The target is the phage gp6-like head-tail connector protein from Treponema.

Target sequence: MIITIEDLQKFTQIYPDDNETQQDLFIQAANDIVCNYLRYNPEEKEYNIFVNGNGTNEIEINYKPITEIKEIKINNETINIDNIAFMDNFIFYKDSNTFPKGNKNINIIFKAGYKIVPAIIKLTTLRIAGILQTENNNNIGISSKSFQDSGTRTFVNTTNFDKYLLPISDYRIK

Starting minibinder sequence: GFNVTEEELDRMEARILAAKKEAERRLRADPGSDELFAAYLQSVMNLDAFHHYLAAWKIDQMNQ

Backbone model:
């Protein structure tokens, strides 16, 4: 999670006495909104994925920024990582080598994401979670029952966060 | 503790980001260069170090 319950409570100055479950939902929703906007998870994690070779010396993945490549298999053959470079969300095969065309024939084990998530991404996530909390408090009882019967989560889905996301647009995978 | 303004920190961040973008440009143009790959990795580490410094600066500002 990009932010913690403590982060949200300090940011909003709202400290529920007994039940923090509702704040957890707002944090999760804000996290999902930000990750969907970025098109990757900004927190550093390890991944194991399969991608298609394209017959070129570079491939693009939906993970950013790559911090370490642990292993690559091309058609089940482990390659020498010394022949691999990476930058942001791109992987390069050096010295005129290519990733041969194929369907899910490249297996990559790697780390990607920020060890310390940039402050602007955290701030954006906090603002969105705070808005979700404020709108939920303003729409309690009457609105939530009606929306629940219709099978929609309209008070969450009707909020436009574009202006709050704009400051992190440079962090997106394009 | 810290003798730096927020405006100075914004300028430092801009310089560090610009250097990282230049390192990315160079590496993309010549991805086989071990020297350019090392320079790119250093630019990433410089940004991480700046973000740790910025976090410490923010804590110091809250204690004033």
């Amino acid at each position: 999670m990009i932010i913690t319950i403590e982060d949200l409570q300090k940011f909003t100055q709202i400290y529920p006495d007994d039940n923090e479950t509702q704040q957890d939902l707002f944090i999760q929703a804000a996290n999902d909104i930000v990750c969907n906007y970025l098109r990757y998870n900004p927190e550093e994690k390890e991944y194991n994925i399969f991608v298609n070779g394209n017959g070129t010396n570079e491939i693009e993945i939906n993970y950013k920024p790559i911090t370490e490549i642990k292993e690559i298999k091309i058609n089940n053959e482990t390659i020498n990582i010394d022949n691999i470079a990476f930058m942001d969300n791109f992987i390069f095969y050096k010295d005129s080598n290519t990733f041969p065309k194929g369907n899910k024939n490249i297996n990559i084990i790697f780390k990607a994401g920020y060890k310390i998530v940039p402050a602007i991404i955290k701030l954006t996530t906090l603002r969105i979670a705070g808005i979700l909390q404020t709108e939920n408090n303003n729409n309690i009882g009457i609105s939530s029952k009606s929306f629940q019967d219709s099978g929609t989560r309209t008070f969450v889905n009707t909020t436009n966060f574009d202006k709050y996301l704009l400051p992190i647009s440079d962090y997106r995978i394009k | 503790g810290f003798n730096v303004t927020e405006e100075e920190l914004d300028r430092m961040e801009a310089r560090i980001l610009a250097a990282k973008k230049e390192a990315e440009r160079r590496l993309r143009a010549d991805p086989g260069s071990d020297e350019l790959f090392a320079a790119y990795l250093q630019s990433v580490m410089n940004l991480d170090a700046f973000h740790h410094y910025l976090a410490a600066w923010k804590i110091d500002q809250m204690n004033q």

However plausible they seem, all structures and binding effects here are computed predictions, not measurements.

Problem: Is the binder predicted to bind the target better with R28L, P31I and D34Y?

Solution: No, worse, so the starting design remains the running best. The binder's R28, in helix 1, forms a salt bridge with the target's E58 and rests against M87 and F90. Its loop residue P31 touches the target's F92, and D34, in helix 2, pairs with the target's K94. The variant has no reliable pose. Neither leucine nor tyrosine can make a salt bridge, which may matter, but the three effects cannot be separated.

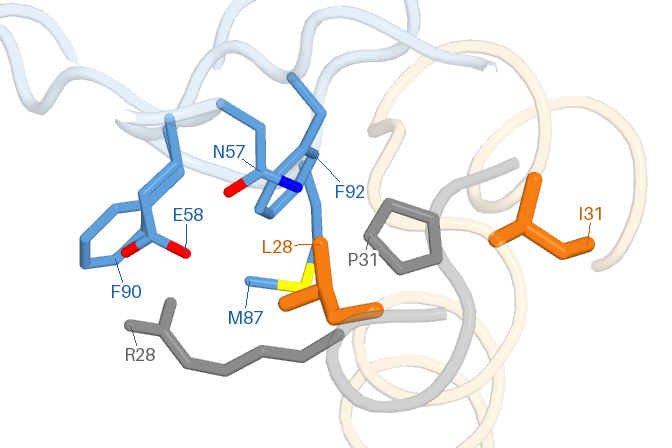
R28L and P31I overlaid on the earlier pose near the target's E58, M87, F90 and F92, with old side chains gray, new ones orange and target residues blue. In every panel, a dashed line is a polar contact in that particular model; the text follows the consensus of the predictions, so the two can differ.

Problem: Does the E24A variant show enhanced predicted affinity over the running best?

Solution: No, diminished. The binder's E24, in helix 1, lies against the target's M87 and close to the like-charged D88. Alanine removes that repulsion, yet the variant finds no dependable pose. The longer side chain's contact with M87 may be worth more than its charge costs.

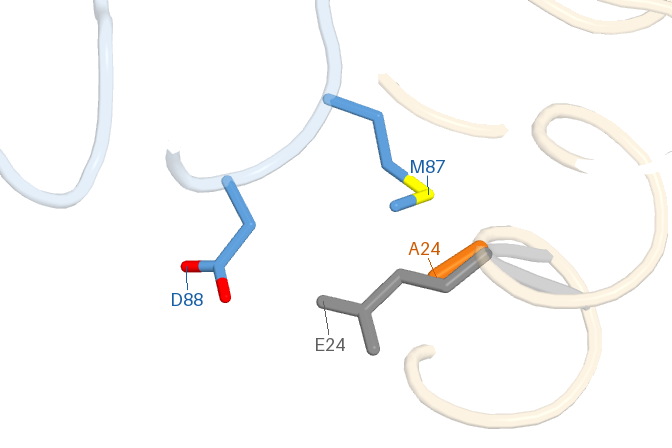
E24A overlaid on the earlier pose beside the target's M87 and D88.

Problem: How do Y40F and H52Q look for binding?

Solution: Poor; predicted binding deteriorates. In the binder's helix 2, Y40 leans on the target's M87 and hydrogen-bonds to the backbone of D88, while H52 touches the target's I116. Phenylalanine lacks the hydroxyl for that bond, and glutamine lacks histidine's flat ring. The variant's placement is uncertain, and either loss could be responsible.

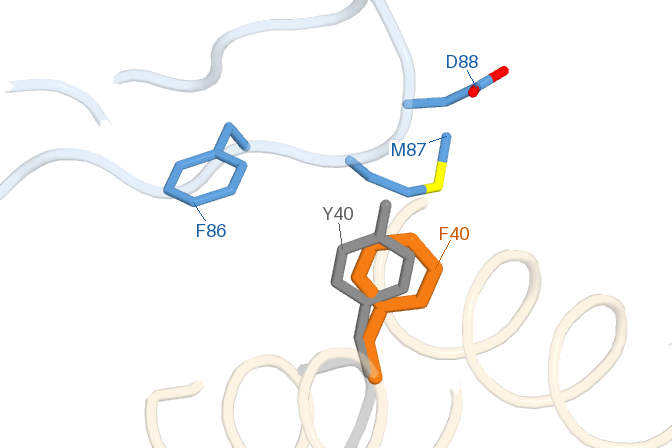
Y40F overlaid on the earlier pose near the target's F86, M87 and D88.

Problem: Should Y40I be avoided?

Solution: Yes, predicted binding drops. Isoleucine keeps this binder position hydrophobic but gives up both the ring that meets the target's M87 and the hydroxyl that reaches D88. No trustworthy pose emerges, suggesting that hydrophobicity alone is not enough here.

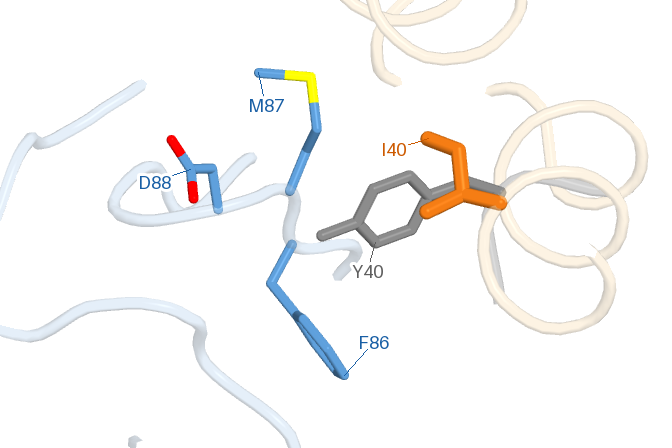
Y40I overlaid on the earlier pose near the target's F86, M87 and D88.

Problem: Would F37A strengthen how the binder grips the target?

Solution: No, it weakens the modelled grip. The binder's F37, in helix 2, covers A85 and F86 on a target strand. Alanine is probably too short to reach them, and the variant cannot be placed with confidence.

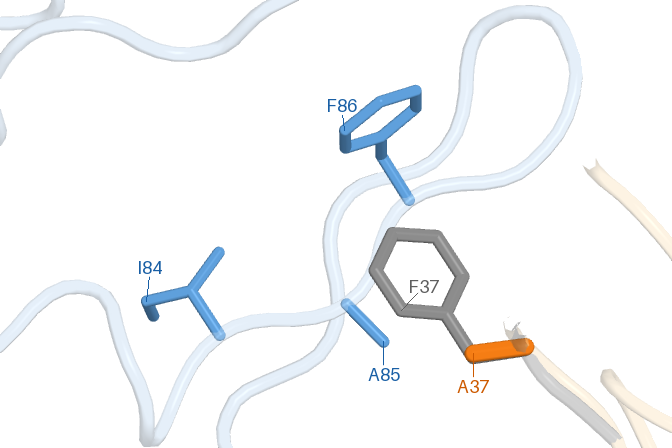
F37A overlaid on the earlier pose beside the target's I84, A85 and F86.

Problem: Is the binder predicted to bind the target better with R28K and Y40H?

Solution: No, worse, and the starting design still stands. Both substitutions are fairly conservative. At binder position 28, lysine keeps the positive charge that suits the target's E58 but lacks arginine's flat guanidinium group. At 40, histidine offers the target's M87 a smaller, more polar ring. The pose is unresolved, so shape may matter at one or both sites.

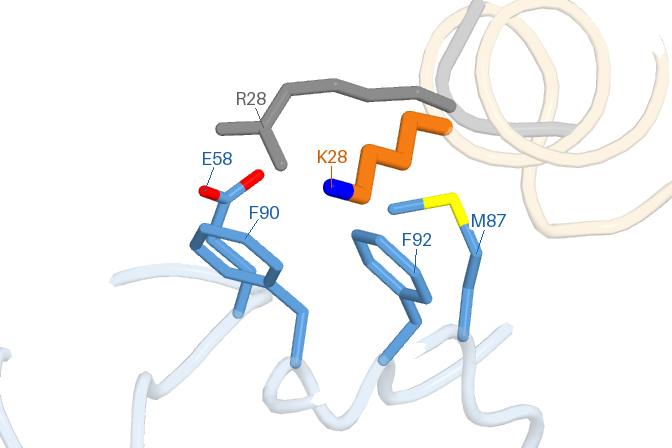
R28K overlaid on the earlier pose near the target's E58, M87, F90 and F92.

Problem: Does the variant with D34E and F37R show enhanced predicted affinity over the running best?

Solution: Yes, greatly enhanced, and it becomes the running best. The binder's D34 pairs with the target's K94, whereas E34 makes no lasting contact. R37 lies against the target's F86, as F37 does, and adds a hydrogen bond to its backbone. Arginine can do both because its long aliphatic stem ends in hydrogen-bond donors.

The pose also shifts. The binder's L17 now meets the target's D170, E13 approaches that same acid, and R28 reaches F92. Meanwhile the binder's Y40 loses its bond to D88, L41 leaves F86, and H52 leaves I116. The new backbone bond is a plausible source of the gain, but neither substitution is tested alone.

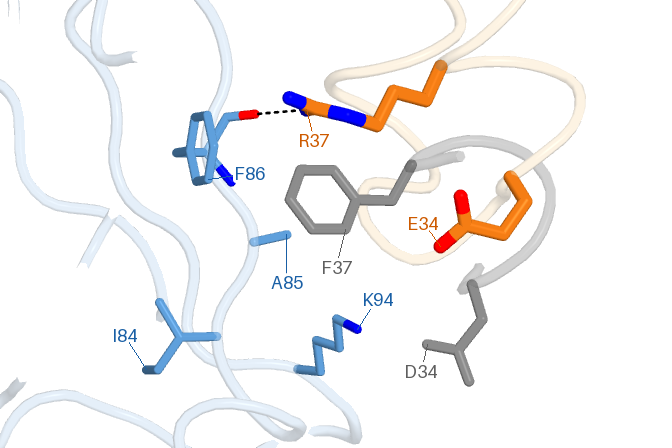
F37R and D34E with the target's I84, A85, F86 and K94.

Problem: How does K21T look for binding?

Solution: Unremarkable, with predicted binding about unchanged, so the running best keeps K21. This helix 1 lysine sits near the target's like-charged K174, while threonine has no persistent target contact. The repulsion apparently costs little, perhaps because flexible lysines can turn away from each other.

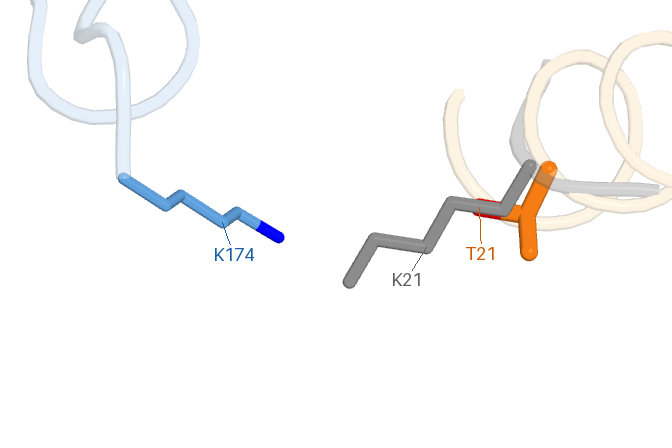
K21T with the target's K174.

Problem: Should the combination of L17R and H51W be avoided?

Solution: Yes, predicted binding drops sharply. The binder's L17, in helix 1, touches the target's D170. Its H51, in helix 2, fits against the target's I120 and Y171 and hydrogen-bonds to the latter. The variant has no credible pose, although arginine might seem a good partner for D170. Tryptophan may be too bulky for the histidine's site, but the blame cannot be assigned.

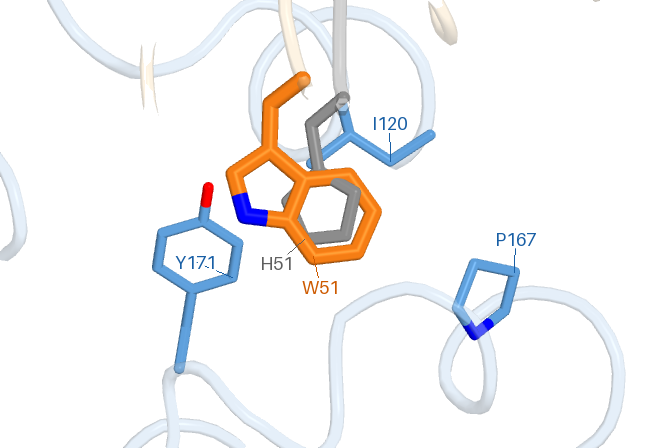
H51W with the target's I120, P167 and Y171.

Problem: Would R37F, H51R and A55E strengthen how the binder grips the target?

Solution: No, they greatly weaken the modelled grip, leaving no well-defined pose. All three lie in the binder's helix 2. Restoring F37 removes the donor to the backbone of the target's F86, and R51 replaces the ring that fits against I120 and Y171. E55 puts a charge where a small alanine nestles against the target's nonpolar A119 and I120. Any of these could hurt.

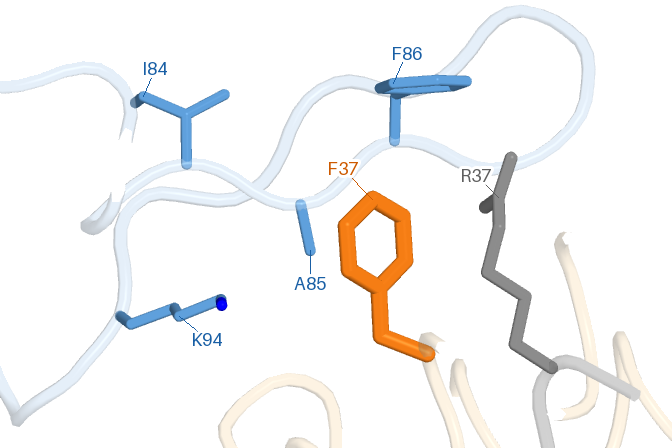
R37F with the target's I84, A85, F86 and K94.

Problem: Is the binder predicted to bind the target better with D48I?

Solution: Yes, better, and the substitution joins the running best. The binder's D48, in helix 2, only grazes the target's P118. Isoleucine settles against both P118 and Y114, which lie in a target loop. With just one substitution the credit is clear, and the likely reason is that a branched hydrocarbon suits these rings better than a carboxylate, which prefers water.

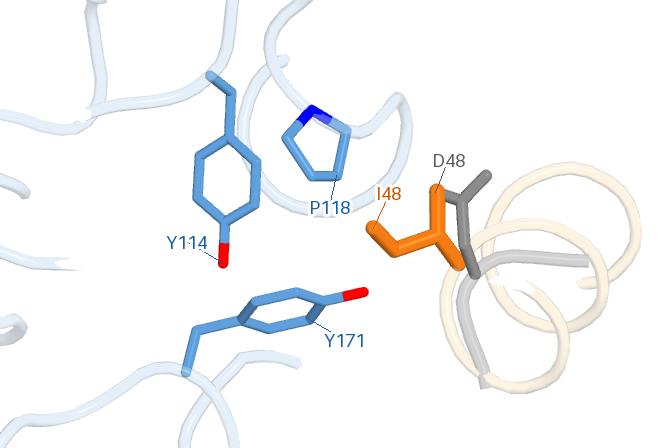
D48I with the target's Y114, P118 and Y171.

Problem: Does the variant with E13K and L54M show enhanced predicted affinity over the running best?

Solution: No, greatly diminished. The binder's E13, in helix 1, is near the target's like-charged D170, and L54, in helix 2, just brushes the target's I120. Reversing the charge looks helpful on paper and methionine is a mild change, yet no reliable pose remains. The contacts do not explain this result.

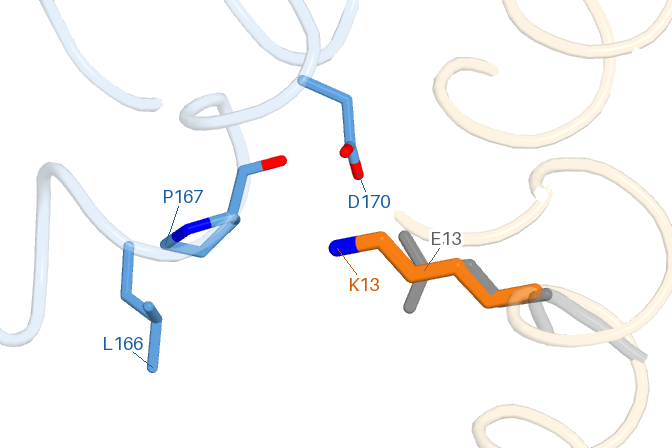
E13K overlaid on the earlier pose near the target's L166, P167 and D170.

Problem: How do E24I, Y40F and L47R look for binding?

Solution: Very poor; predicted binding deteriorates steeply. In the running best, the binder's E24 and Y40 both contact the target's M87, and L47, in helix 2, skims Y171. The variant adopts a different pose, with I24 against the target's Q22 and L25, F40 against L25 and F26, and R47 in a salt bridge with E135. These contacts look reasonable individually, but apparently do not make up for the original interface.

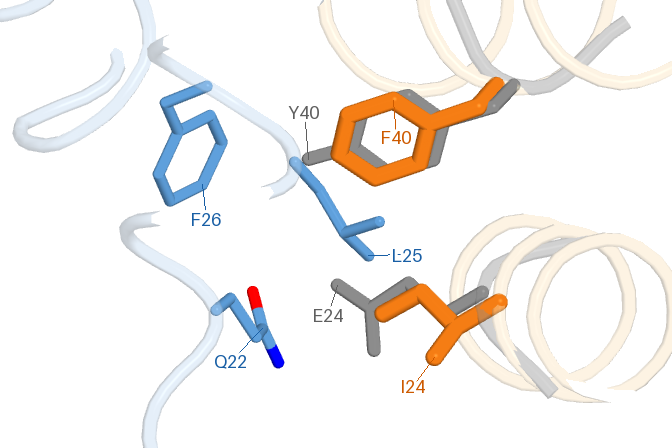
Y40F and E24I, with the old binder overlaid on the new pose, near the target's Q22, L25 and F26.

Problem: Should the combination of L17D, E24W and I48W be avoided?

Solution: Yes, predicted binding falls a long way, and the variant's pose is uncertain. The binder's L17, which touches the target's D170, becomes a short acid. Tryptophans replace E24 beside the target's M87 and I48 beside Y114 and P118. Crowding by either large ring is a possible cause, though no substitution is isolated.

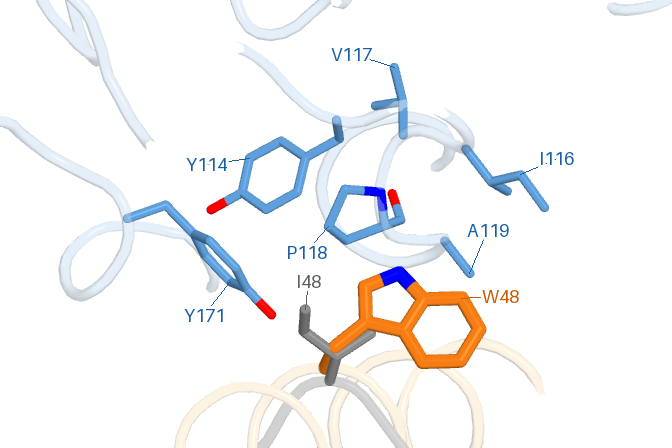
I48W overlaid on the earlier pose near the target's Y114, P118, A119 and Y171.

Problem: Would L17R and R28Y strengthen how the binder grips the target?

Solution: No, they leave the modelled grip far weaker. In the running best, the binder's L17 touches the target's D170, while R28 pairs with E58 and lies across M87, F90 and F92. The variant sits differently, with R17 only grazing the target's L25 and Y28 holding no stable contact. Losing the arginine's anchoring role may contribute, but L17R could as well.

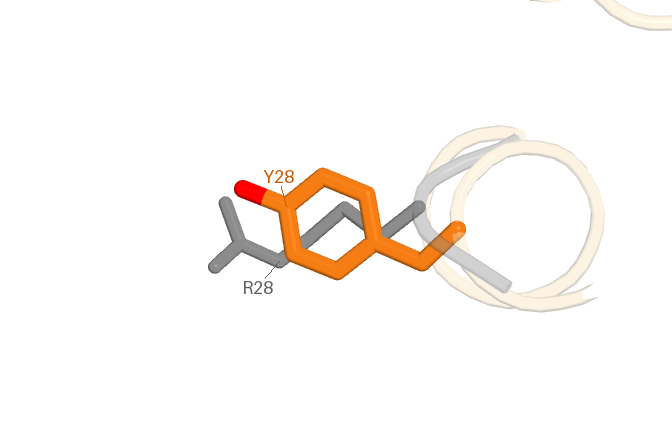
R28Y, with the old binder overlaid on the new pose and no target residue close enough to be drawn.

Problem: Is the binder predicted to bind the target better with L27F and L54F?

Solution: No, worse. In the binder's helix 1, F27 touches the target's M87 just as leucine does, and in helix 2, F54 contacts I120 more fully than L54. Elsewhere, however, the binder's R37 loses both its hydrogen bond and its packing with F86, and I48 loses Y114. The larger rings may nudge the helices away from more valuable contacts.

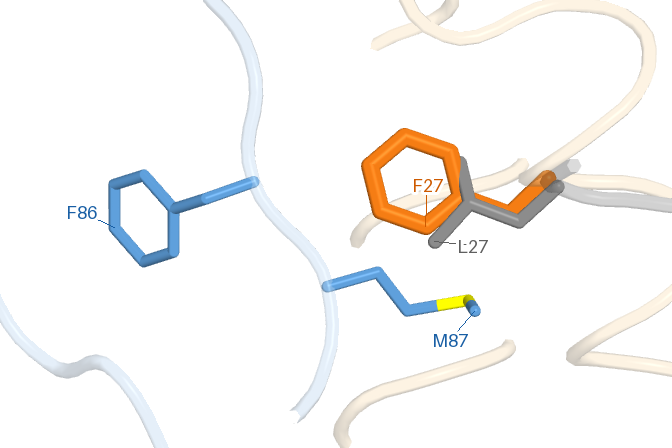
L27F with the target's F86 and M87.

Problem: Does the R28M variant show enhanced predicted affinity over the running best?

Solution: No, greatly diminished, with no convincing pose. Methionine at this binder position is long enough that it might still meet the target's M87, F90 and F92, but it cannot form a salt bridge with E58. This single substitution suggests that nonpolar contact cannot replace arginine's charged, flat end.

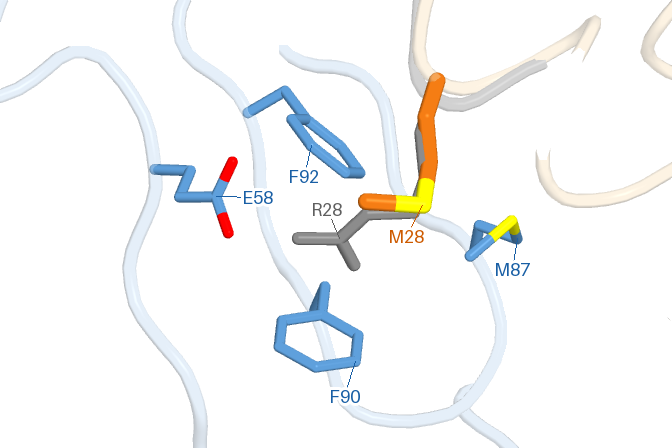
R28M overlaid on the earlier pose near the target's E58, M87, F90 and F92.

Problem: How do L17E, H52D and K58L look for binding?

Solution: Promising: predicted binding improves, and all three enter the running best. In the binder's helix 2, H52 rests against the target's A119, whereas D52 hydrogen-bonds to its backbone. The binder's K58 touches the target's I120, L123 and P167, while L58 keeps only L123, an uncharged match for that nonpolar residue. In helix 1, E17 retains leucine's contact with the target's D170 despite their like charges.

The binder's L47 and H51 also gain contact with D170, and L54 closes in on I120. The backbone bond and closer fit may outweigh the repulsion, but no single substitution can be credited.

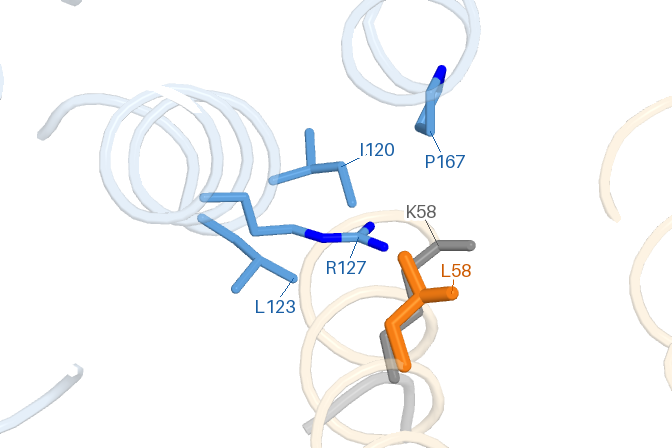
K58L with the target's I120, L123, R127 and P167.

This last variant is the best overall. It carries L17E, D34E, F37R, D48I, H52D and K58L, has a confidently modelled interface, and is predicted to bind far better than the starting design.

Final sequence: GFNVTEEELDRMEARIEAAKKEAERRLRADPGSEELRAAYLQSVMNLIAFHDYLAAWLIDQMNQ

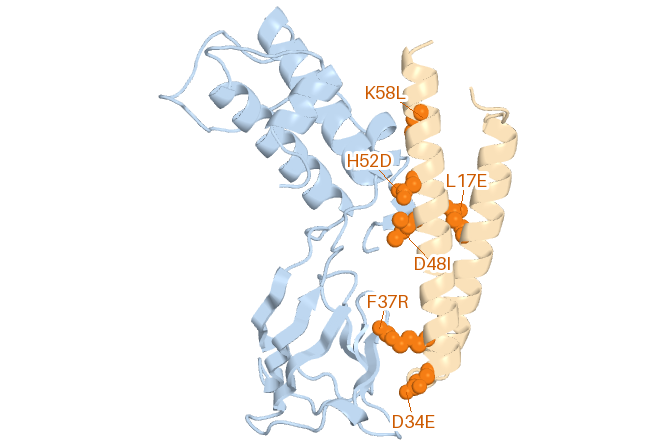
The whole final complex, with the target pale blue, the binder pale orange and side chains that differ from the start as orange spheres.

The predictions favor a binder that covers two patches of this target. On the target's strands, they favor arginine at binder position 28, pairing with E58 and lying against F90 and F92. They also favor a long hydrogen-bond donor at 37 for the backbone of F86, though R37 arrives together with E34. The binder's E24, L27 and Y40 surround the target's M87 and are best retained.

On the target's helices and adjoining loop, the clearest preference is for a medium-sized hydrophobic residue at binder position 48, against Y114, P118 and Y171. With less direct evidence, the predictions favor histidine at 51 for Y171, an acceptor at 52 for the backbone of A119, a small residue at 55 against A119 and I120, and leucines at 54 and 58 for I120 and L123. The binder's I59 and M62 extend this surface across the target's L123, F11 and R127.

The predictions argue against replacing R28, trimming position 24 or 37 to alanine, or exchanging Y40 for isoleucine. Variants with bulkier aromatics at 24, 27, 48, 51 or 54 also fare worse, though always with other substitutions present. Nearby like charges are a poor guide to what needs changing: variants that put a positive residue at 13 or 17, near the target's D170, are predicted to bind far worse, while the best design has glutamate at both.